# Reading an antibody interface with a nucleoside diphosphate kinase regulator

The starting design is an antibody Fv modelled against a nucleoside diphosphate kinase regulator from Pirellulaceae.

Target sequence: MKSVATKYTVTTRDRTKITELLNDPQVCNHASADAQRLLRDRLQRAASVEASQVSGELVSMNSPFYLQDQTTGEVIKQWLCYPDAAGYSANDLSILSPLGAQVLGCRVGDEIVVDDANGRRRRFTVLRVLA

Starting design: VH: EVQLVESGGGLVQPGGSLRLSCAASGLTLSESVISWVRQAPGKGLEWVSVFGSGEYTKNADSVKGRFTISRDNSKNTLYLQMNSLRAEDTAVYYCARNSRFRGMAVWGQGTTVTVSS VL: DIQMTQSPSSLSASVGDRVTITCRASQSISNYLNWYQQKPGKAPKLLIYAASSLQSGVPSRFSGSGSGTDFTLTISSLQPEDFAIYYCQESYGSDAPWTFGPGTKVDIK

In silico complex, binder last:
């Protein structure tokens, strides 16, 4: 799969806050090294945009969105959030999780690939982003 | 500069209703996890309700079915609707911001609810 | 559910004394343990988060230690303003609510 430097977009606000998060050992000591590496890579490759210019198709922080599992067809709602707001329900998705790090800056129609806890590959499509 | 301010407490008879408000400034409630915590006179701290991420809500068993937590993002205000009040609901009610990694660092000053005949 | 206990339930100590309060969780909670001070008529005040991290603006005479199930709050030199009830709280649970301990009352005498 080719990676294009402008494929992903993050807001300036989200970039600043996530960068501060990645430099905070109290938070990062509880996240996997793989998730942190993926997120740093996402930020390095993503284009920046002002929050006022965010489309209704972009997955950003504190944004609800829908994913469809390409194997089962199941549709799940997720809420992308900072780690200290995550873990209250199955639908709150930490930015420092493997799925969270992969979904930041994606758009409706994008594919997301992540390995589950059993090592099985899961493929999702971003169906909808809610404002 | 970050503040939470509770209001709406008062004296109410058993079976009555009150609505508490928690107004926030210096933080955005839609990006925060906020709890209601109460303390009966001379007693410890008891969690009552939480409004979490993804609009998740949960109530303690002692108030389930009687209390409803809600949030108005346009007013940056959290509410606790308390129905079918009982004497054991008499307490100071605090709202506080949850953080798994950094504790509850922001508390309001509390609002007092007295349920008495 | 995670149950929290505290010991002692109350104590008296003199200004300048070293005071130690313990908190025990019914299961391992890693370092997801917070300490609060509450004075009469006031809201709780966070002292320590993540078992040992000092909250901004809290005097350095307060310290926390422990991990897993056993945790300790220490006041190295008790001051007159340290009259309060001290609560521990776990923030480990995957579903709120997080549990508070029953409290430890510290009287200066």
């Amino acid at each position: 799969m080719k990676s294009v430097a402008t494929k992903y977009t993050v807001t300036t606000r989200d970039r600043t806050k996530i960068t501060e998060l990645l430099n905070d050992p109290q938070v990062c000591n509880h996240a996997s090294a793989d998730a942190q590496r993926l997120l740093r890579d996402r930020l390095q490759r993503a284009a920046s945009v002002e929050a006022s210019q965010v489309s209704g198709e972009l997955v950003s922080m504190n944004s609800p969105f829908y994913l469809q599992d390409q194997t089962t067809g199941e549709v799940i709602k997720q809420w992308l959030c900072y780690p200290d707001a995550a873990g209250y329900s199955a639908n709150d998705l930490s930015i420092l999780s493997p799925l969270g790090a992969q979904v930041l800056g994606c758009r409706v129609g994008d594919e997301i690939v992540v390995d589950d806890a059993n090592g099985r590959r899961r493929r999702f499509t971003v169906l909808r982003v809610l404002a | 500069e970050v503040q939470l301010v509770e209001s709406g407490g008062g004296l109410v008879q058993p079976g009555g209703s009150l609505r508490l408000s928690c107004a926030a400034s210096g933080l955005t409630l839609s990006e925060s996890v906020i709890s209601w915590v109460r303390q009966a006179p001379g007693k410890g701290l008891e969690w009552v309700s939480v409004f979490g991420s993804g609009e998740y809500t949960k109530n303690a068993d002692s108030v389930k079915g009687r209390f409803t937590i809600s949030r108005d993002n346009s007013k940056n205000t959290l509410y606790l609707q308390m129905n079918s009040l009982r004497a054991e609901d008499t307490a100071v009610y605090y709202c506080a911001r949850n953080s798994r990694f950094r504790g509850m660092a922001v508390w309001g000053q509390g609002t007092t609810v007295t349920v008495s005949s | 559910d995670i149950q929290m206990t505290q010991s002692p339930s109350s104590l008296s100590a003199s200004v300048g004394d070293r005071v130690t309060i313990t908190c025990r969780a019914s299961q391992s909670i890693s370092n997801y343990l917070n300490w609060y001070q509450q004075k009469p008529g006031k809201a709780p005040k966070l002292l320590i988060y993540a078992a040992s991290s000092l909250q901004s603006g809290v005097p350095s005479r307060f310290s926390g230690s422990g991990s897993g199930t056993d945790f300790t709050l220490t006041i190295s030199s008790l001051q007159p303003e340290d009259f309060a009830i001290y609560y521990c709280q776990e923030s480990y649970g995957s579903d709120a609510p997080w549990t508070f301990g029953p409290g430890t009352k510290v009287d200066i005498k």

Numbering runs sequentially along each chain, without an antibody numbering scheme. Every structure and ranking here is computed, and none reflects a measured affinity.

Heavy-chain Glu31 forms salt bridges with target Arg13 and Lys17, while the third heavy-chain binding loop, CDR-H3, reaches target Asp24, His30 and Asp84. Heavy-chain Val33 and Tyr56 and light-chain Trp98 gather around Tyr88 in a target loop.

## 1. Heavy-chain S53G

Ser53, in CDR-H2, hydrogen-bonds to target Asp92 and the backbone of target Ala85. The replacement ranks better and becomes the incumbent, the design on which the next trial builds.

Gly53 makes a backbone-to-backbone hydrogen bond with target Ala85, and heavy-chain Thr28 and Arg100 gain bonds to target Arg13 and Asp84, respectively. Removing the side chain may let the loops settle more comfortably.

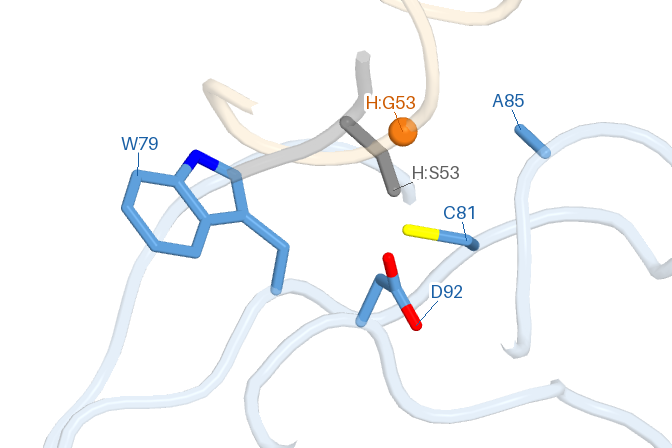
Heavy-chain S53G beside target Ala85 and Asp92, with the old side chain gray, the new residue orange and target residues blue. Dashes in these pictures mark polar contacts in a single prediction; the text goes by what most predictions agree on, which may be fewer bonds.

## 2. Heavy-chain G54D and R100K, light-chain W98E

Heavy-chain Gly54 only grazes target Trp79, Cys81 and Asp92. Heavy-chain Arg100 bonds to target Pro83, Asp84 and Ala86, and light-chain Trp98 rests on target Tyr88. The modelled interface improves, and all three replacements carry forward.

In a shifted pose, Asp54 forms a salt bridge with target Lys77 and lies against Trp79. Lys100 meets target Gly87 and Tyr88, and Glu98 hydrogen-bonds to that tyrosine, as does heavy-chain Asn98. The backbone bond from heavy-chain Gly53 disappears. The new polar pairings plausibly help, but no single replacement can take the credit.

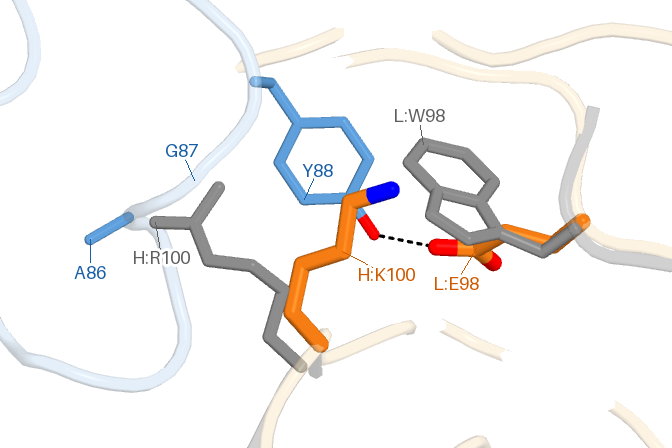
Heavy-chain R100K and light-chain W98E near target Ala86, Gly87 and Tyr88, with the old binder laid onto the new pose.

## 3. Light-chain D95I

Asp95, in CDR-L3, brushes target Gly87 and Tyr88. Isoleucine ranks worse than the incumbent.

Its contacts are just as marginal, so they do not explain the result. A hydrophobic group with little to bury against may be unwelcome here.

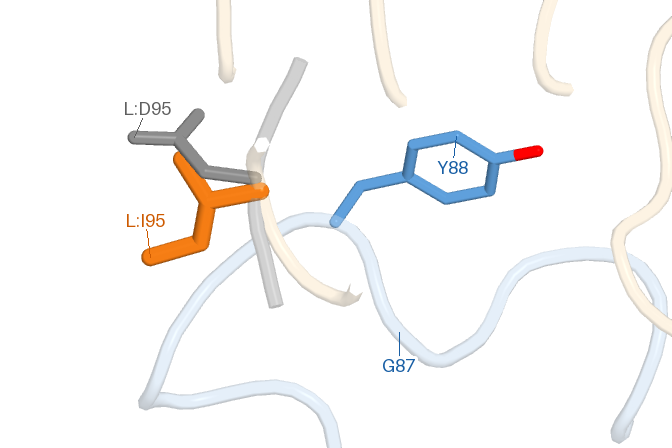
Light-chain D95I near target Gly87 and Tyr88.

## 4. Heavy-chain V33L, G53V and N98L

Val33 sits against target Ala85 and Tyr88, Gly53 skims target Trp79, and Asn98 hydrogen-bonds to target Tyr88. Together the replacements are predicted to be damaging.

Leu33 keeps the same partners and Val53 reaches target Cys81, but Leu98 cannot supply the hydrogen bond. The pose shifts, taking heavy-chain Asp54 from target Lys77 toward the like-charged Asp92. Added bulk may have disturbed these polar pairings.

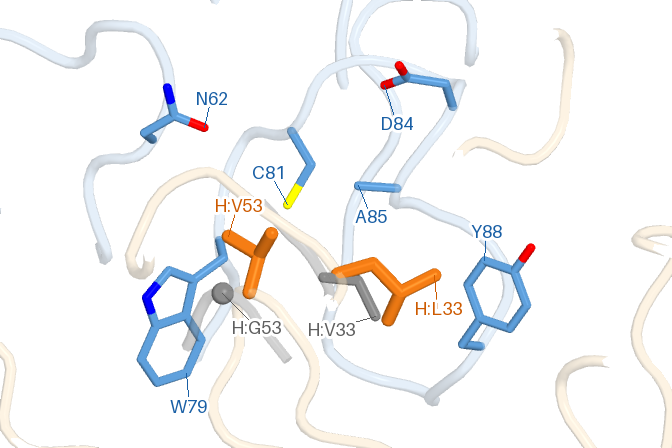
Heavy-chain V33L and G53V among target Trp79, Cys81, Ala85 and Tyr88.

## 5. Heavy-chain K100S

Lys100, in CDR-H3, lies along target Gly87 and Tyr88. With serine, the design ranks far worse.

No reliable pose emerges, so new contacts cannot be read. Lysine has a long hydrocarbon stem beneath its charge, which probably supplies packing that serine cannot.

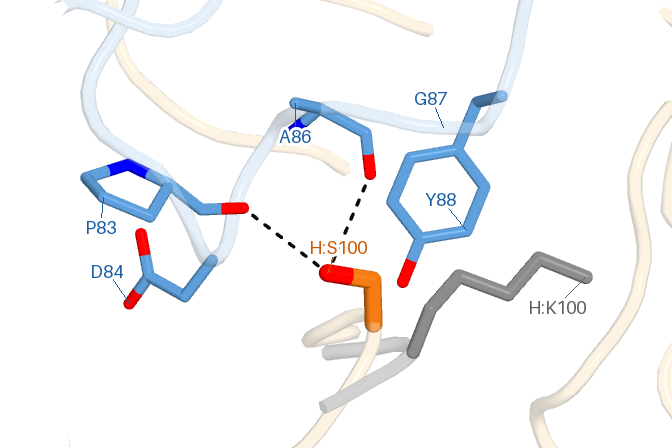
Heavy-chain K100S with target Asp84, Gly87 and Tyr88.

## 6. Heavy-chain E31Y, light-chain S94M and E98Y

Heavy-chain Glu31 pairs with target Arg13 and Lys17 and bonds to Asn62. Light-chain Ser94 grazes target Gly87 and Tyr88, while light-chain Glu98 bonds to the latter. The modelled interface deteriorates sharply.

The binder can no longer be placed with confidence. Losing the Glu31 salt bridges is a plausible cause, although this trial cannot separate the three replacements.

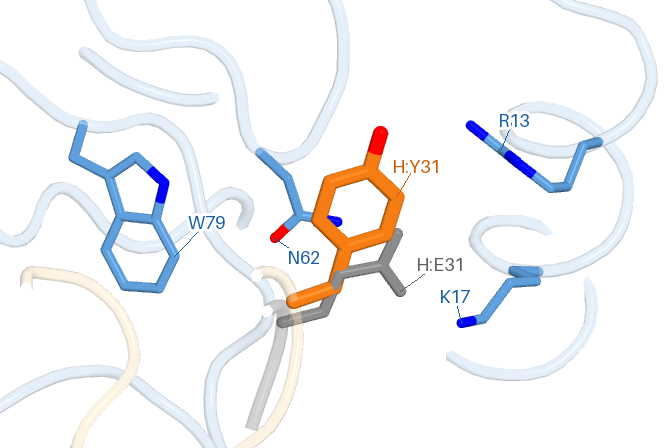
Heavy-chain E31Y with target Arg13, Lys17 and Asn62.

## 7. Heavy-chain D54N, light-chain S53E and D95L

Heavy-chain Asp54 engages target Lys77 and Trp79. Light-chain Ser53 lightly touches target Gln26, and light-chain Asp95 skims target Gly87 and Tyr88. This combination ranks worse.

Asn54 stays against target Trp79 but, being neutral, loses the salt bridge. Glu53 gains a hydrogen bond to target Gln26, and Leu95 finds no lasting contact. The lost charge pair may matter, as may another hydrophobic residue at light-chain position 95.

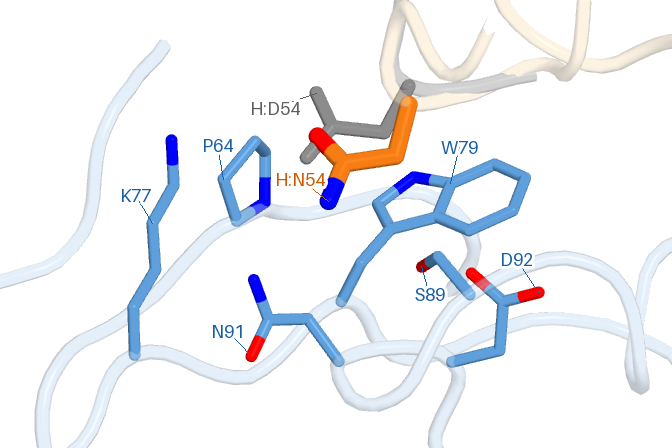
Heavy-chain D54N near target Pro64, Lys77 and Trp79.

## 8. Heavy-chain S30I

Ser30, in CDR-H1, just reaches target Trp79. The replacement is predicted to be tolerated, ranking about the same, and is not kept.

Ile30 only brushes target Asn62 and Trp79, suggesting a peripheral position.

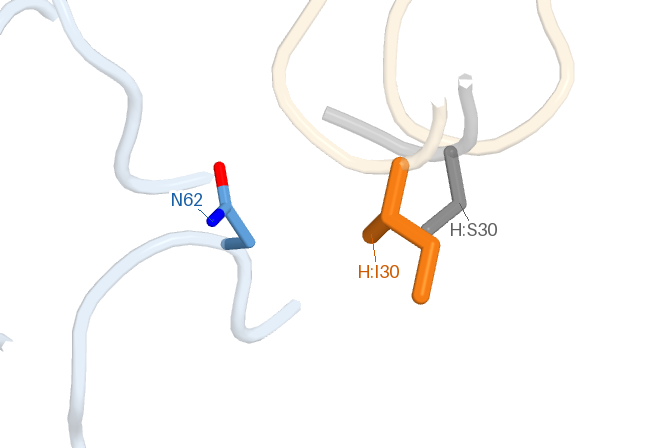
Heavy-chain S30I beside target Asn62.

## 9. Heavy-chain Y56S

Tyr56, in CDR-H2, leans on target Tyr88 and Ser89. The modelled interface deteriorates.

Ser56 scarcely reaches either residue. Hydrogen bonds from light-chain Glu98 to target Tyr88 and from heavy-chain Glu31 to target Asn62 also vanish, so the ring may steady contacts beyond its own.

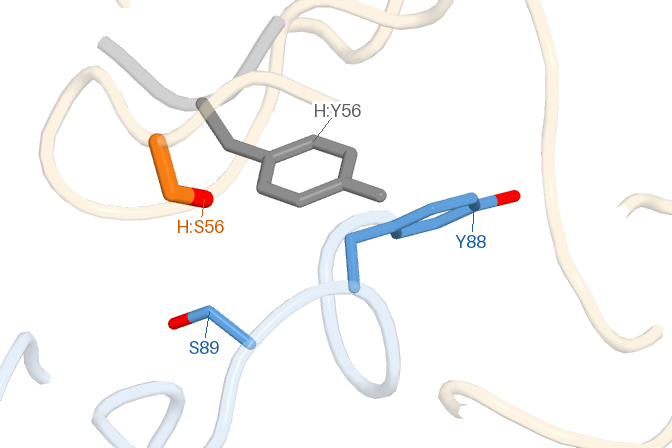
Heavy-chain Y56S beside target Tyr88 and Ser89.

## 10. Heavy-chain R102S

Arg102, in CDR-H3, forms a salt bridge with target Asp24. The ranking is essentially unchanged, and the incumbent keeps arginine.

Ser102 hydrogen-bonds to target Asp84 instead, which may compensate. Salt bridges can also be worth less than they look, since both charges must shed some water to pair.

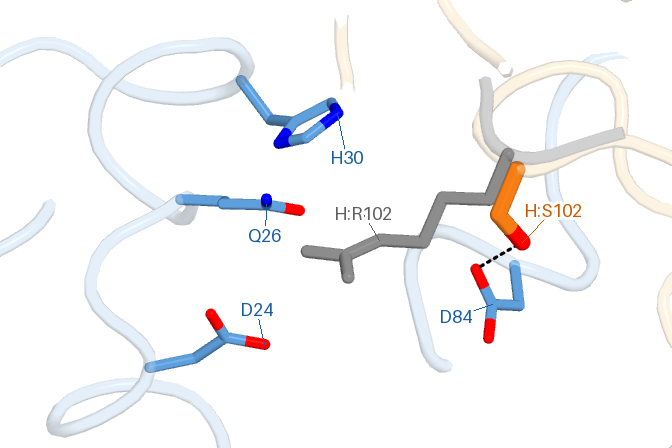
Heavy-chain R102S with target Asp24 and Asp84.

## 11. Heavy-chain F101I

In the incumbent, Phe101 of CDR-H3 rests against target His30. Isoleucine is predicted to be advantageous and carries forward.

Ile101 contacts target His30, Pro83 and Asp84, all in helices, while light-chain Ser53 gains a hydrogen bond to target Gln26. A branched side chain seems to fit this surface better than a flat ring.

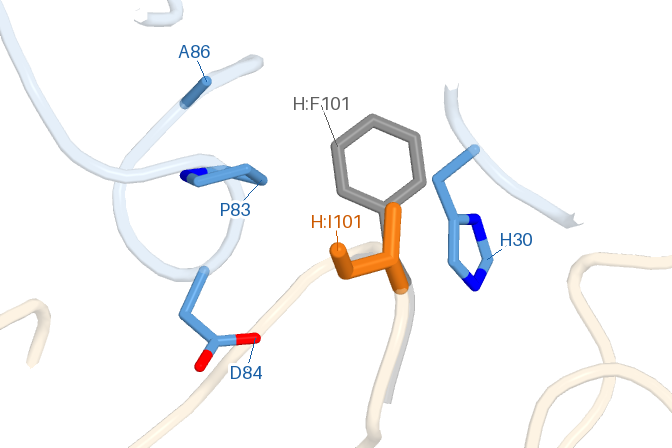
Heavy-chain F101I among target His30, Pro83 and Asp84.

## 12. Light-chain D95S

Asp95 still sits at the fringe of target Gly87 and Tyr88. Serine ranks about level with the new incumbent and is not adopted.

Contact remains faint. Read alongside trial 3, this suggests that the charge is dispensable if the residue stays small and polar.

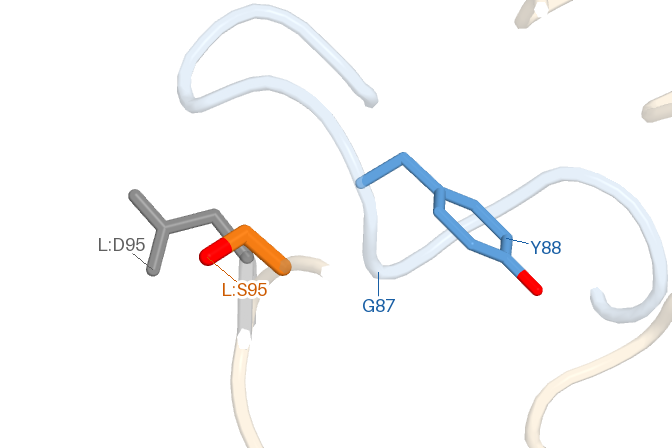
Light-chain D95S near target Gly87 and Tyr88.

## 13. Heavy-chain Y56I

Tyr56 lies against target Tyr88 and Ser89, as before. The isoleucine variant ranks worse.

Ile56 retains only target Ser89. Heavy-chain Asn98 and light-chain Glu98 both lose their bonds to target Tyr88, and new backbone-mediated bonds to it from heavy-chain Lys58 and Lys100 apparently do not compensate. Hydrophobicity alone seems unable to replace the tyrosine.

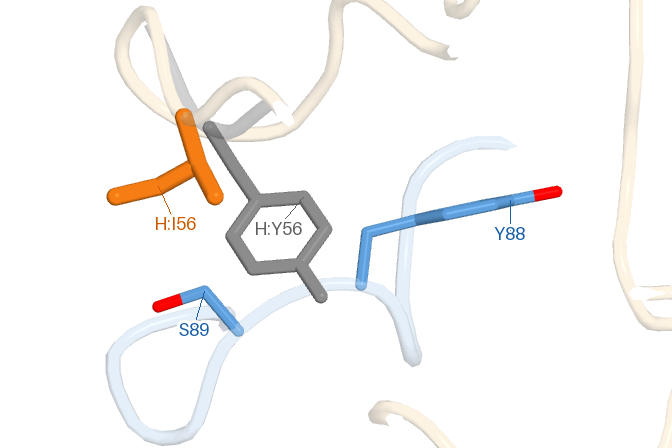
Heavy-chain Y56I beside target Tyr88 and Ser89.

## 14. Heavy-chain N98Y, light-chain S94H and D95L

Heavy-chain Asn98 bonds to target Tyr88, while light-chain Ser94 and Asp95 graze target Gly87 and Tyr88. The set is predicted to be severely damaging.

There is no trustworthy pose to inspect. Three larger side chains may crowd the target loop, but their separate effects are unknown.

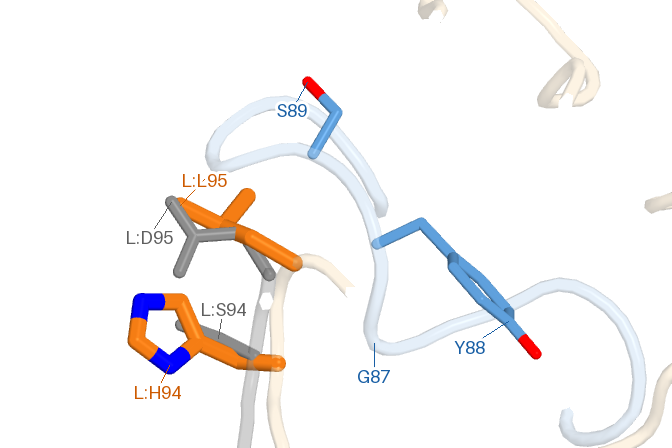
Light-chain S94H and D95L near target Gly87, Tyr88 and Ser89, with the variant laid onto the incumbent's pose.

## 15. Heavy-chain I101V

Ile101 nestles against target His30, Pro83 and Asp84. Valine, one carbon smaller, ranks worse.

It barely reaches those residues, suggesting that branching needs sufficient length to be useful here.

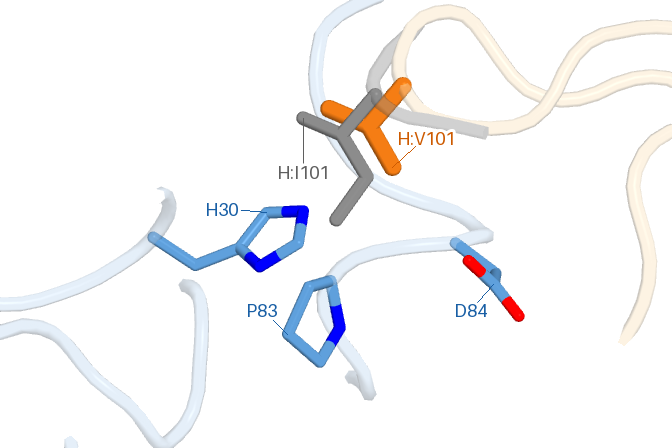
Heavy-chain I101V among target His30, Pro83 and Asp84.

## The final design and what the target favors

The best design comes from trial 11 and carries heavy-chain S53G, G54D, R100K and F101I with light-chain W98E. It ranks far better than the start, and its interface is predicted with moderate confidence.

Final design: VH: EVQLVESGGGLVQPGGSLRLSCAASGLTLSESVISWVRQAPGKGLEWVSVFGGDEYTKNADSVKGRFTISRDNSKNTLYLQMNSLRAEDTAVYYCARNSKIRGMAVWGQGTTVTVSS VL: DIQMTQSPSSLSASVGDRVTITCRASQSISNYLNWYQQKPGKAPKLLIYAASSLQSGVPSRFSGSGSGTDFTLTISSLQPEDFAIYYCQESYGSDAPETFGPGTKVDIK

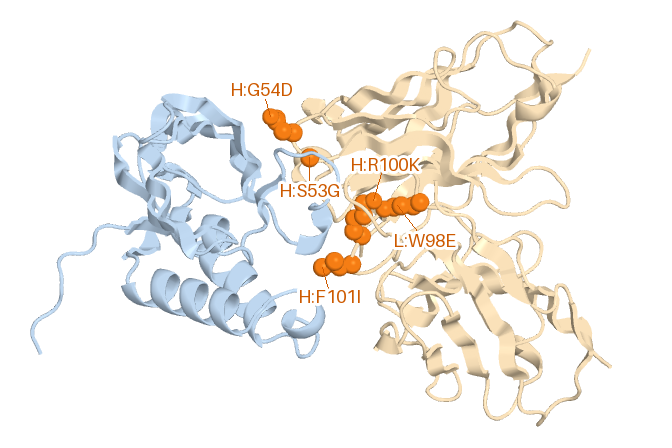
The final complex, with the target pale blue, the binder pale orange and side chains that differ from the start as orange spheres.

The predictions favor surrounding target Tyr88 with packing from heavy-chain Val33, an aromatic Tyr56 and a long Lys100, plus hydrogen bonds from heavy-chain Asn98 and light-chain Glu98. They also favor glycine at heavy-chain position 53 and isoleucine at 101. Acidic residues at heavy-chain positions 31 and 54 appear to suit target Arg13, Lys17 and Lys77, although neither position is tested alone.

Heavy-chain positions 30 and 102 look more forgiving. The predictions argue against shrinking the final side chains at heavy-chain positions 56, 100 and 101, making light-chain position 95 hydrophobic, or trading the polar partners of target Tyr88 for bulky groups, though that last evidence comes only from combined replacements.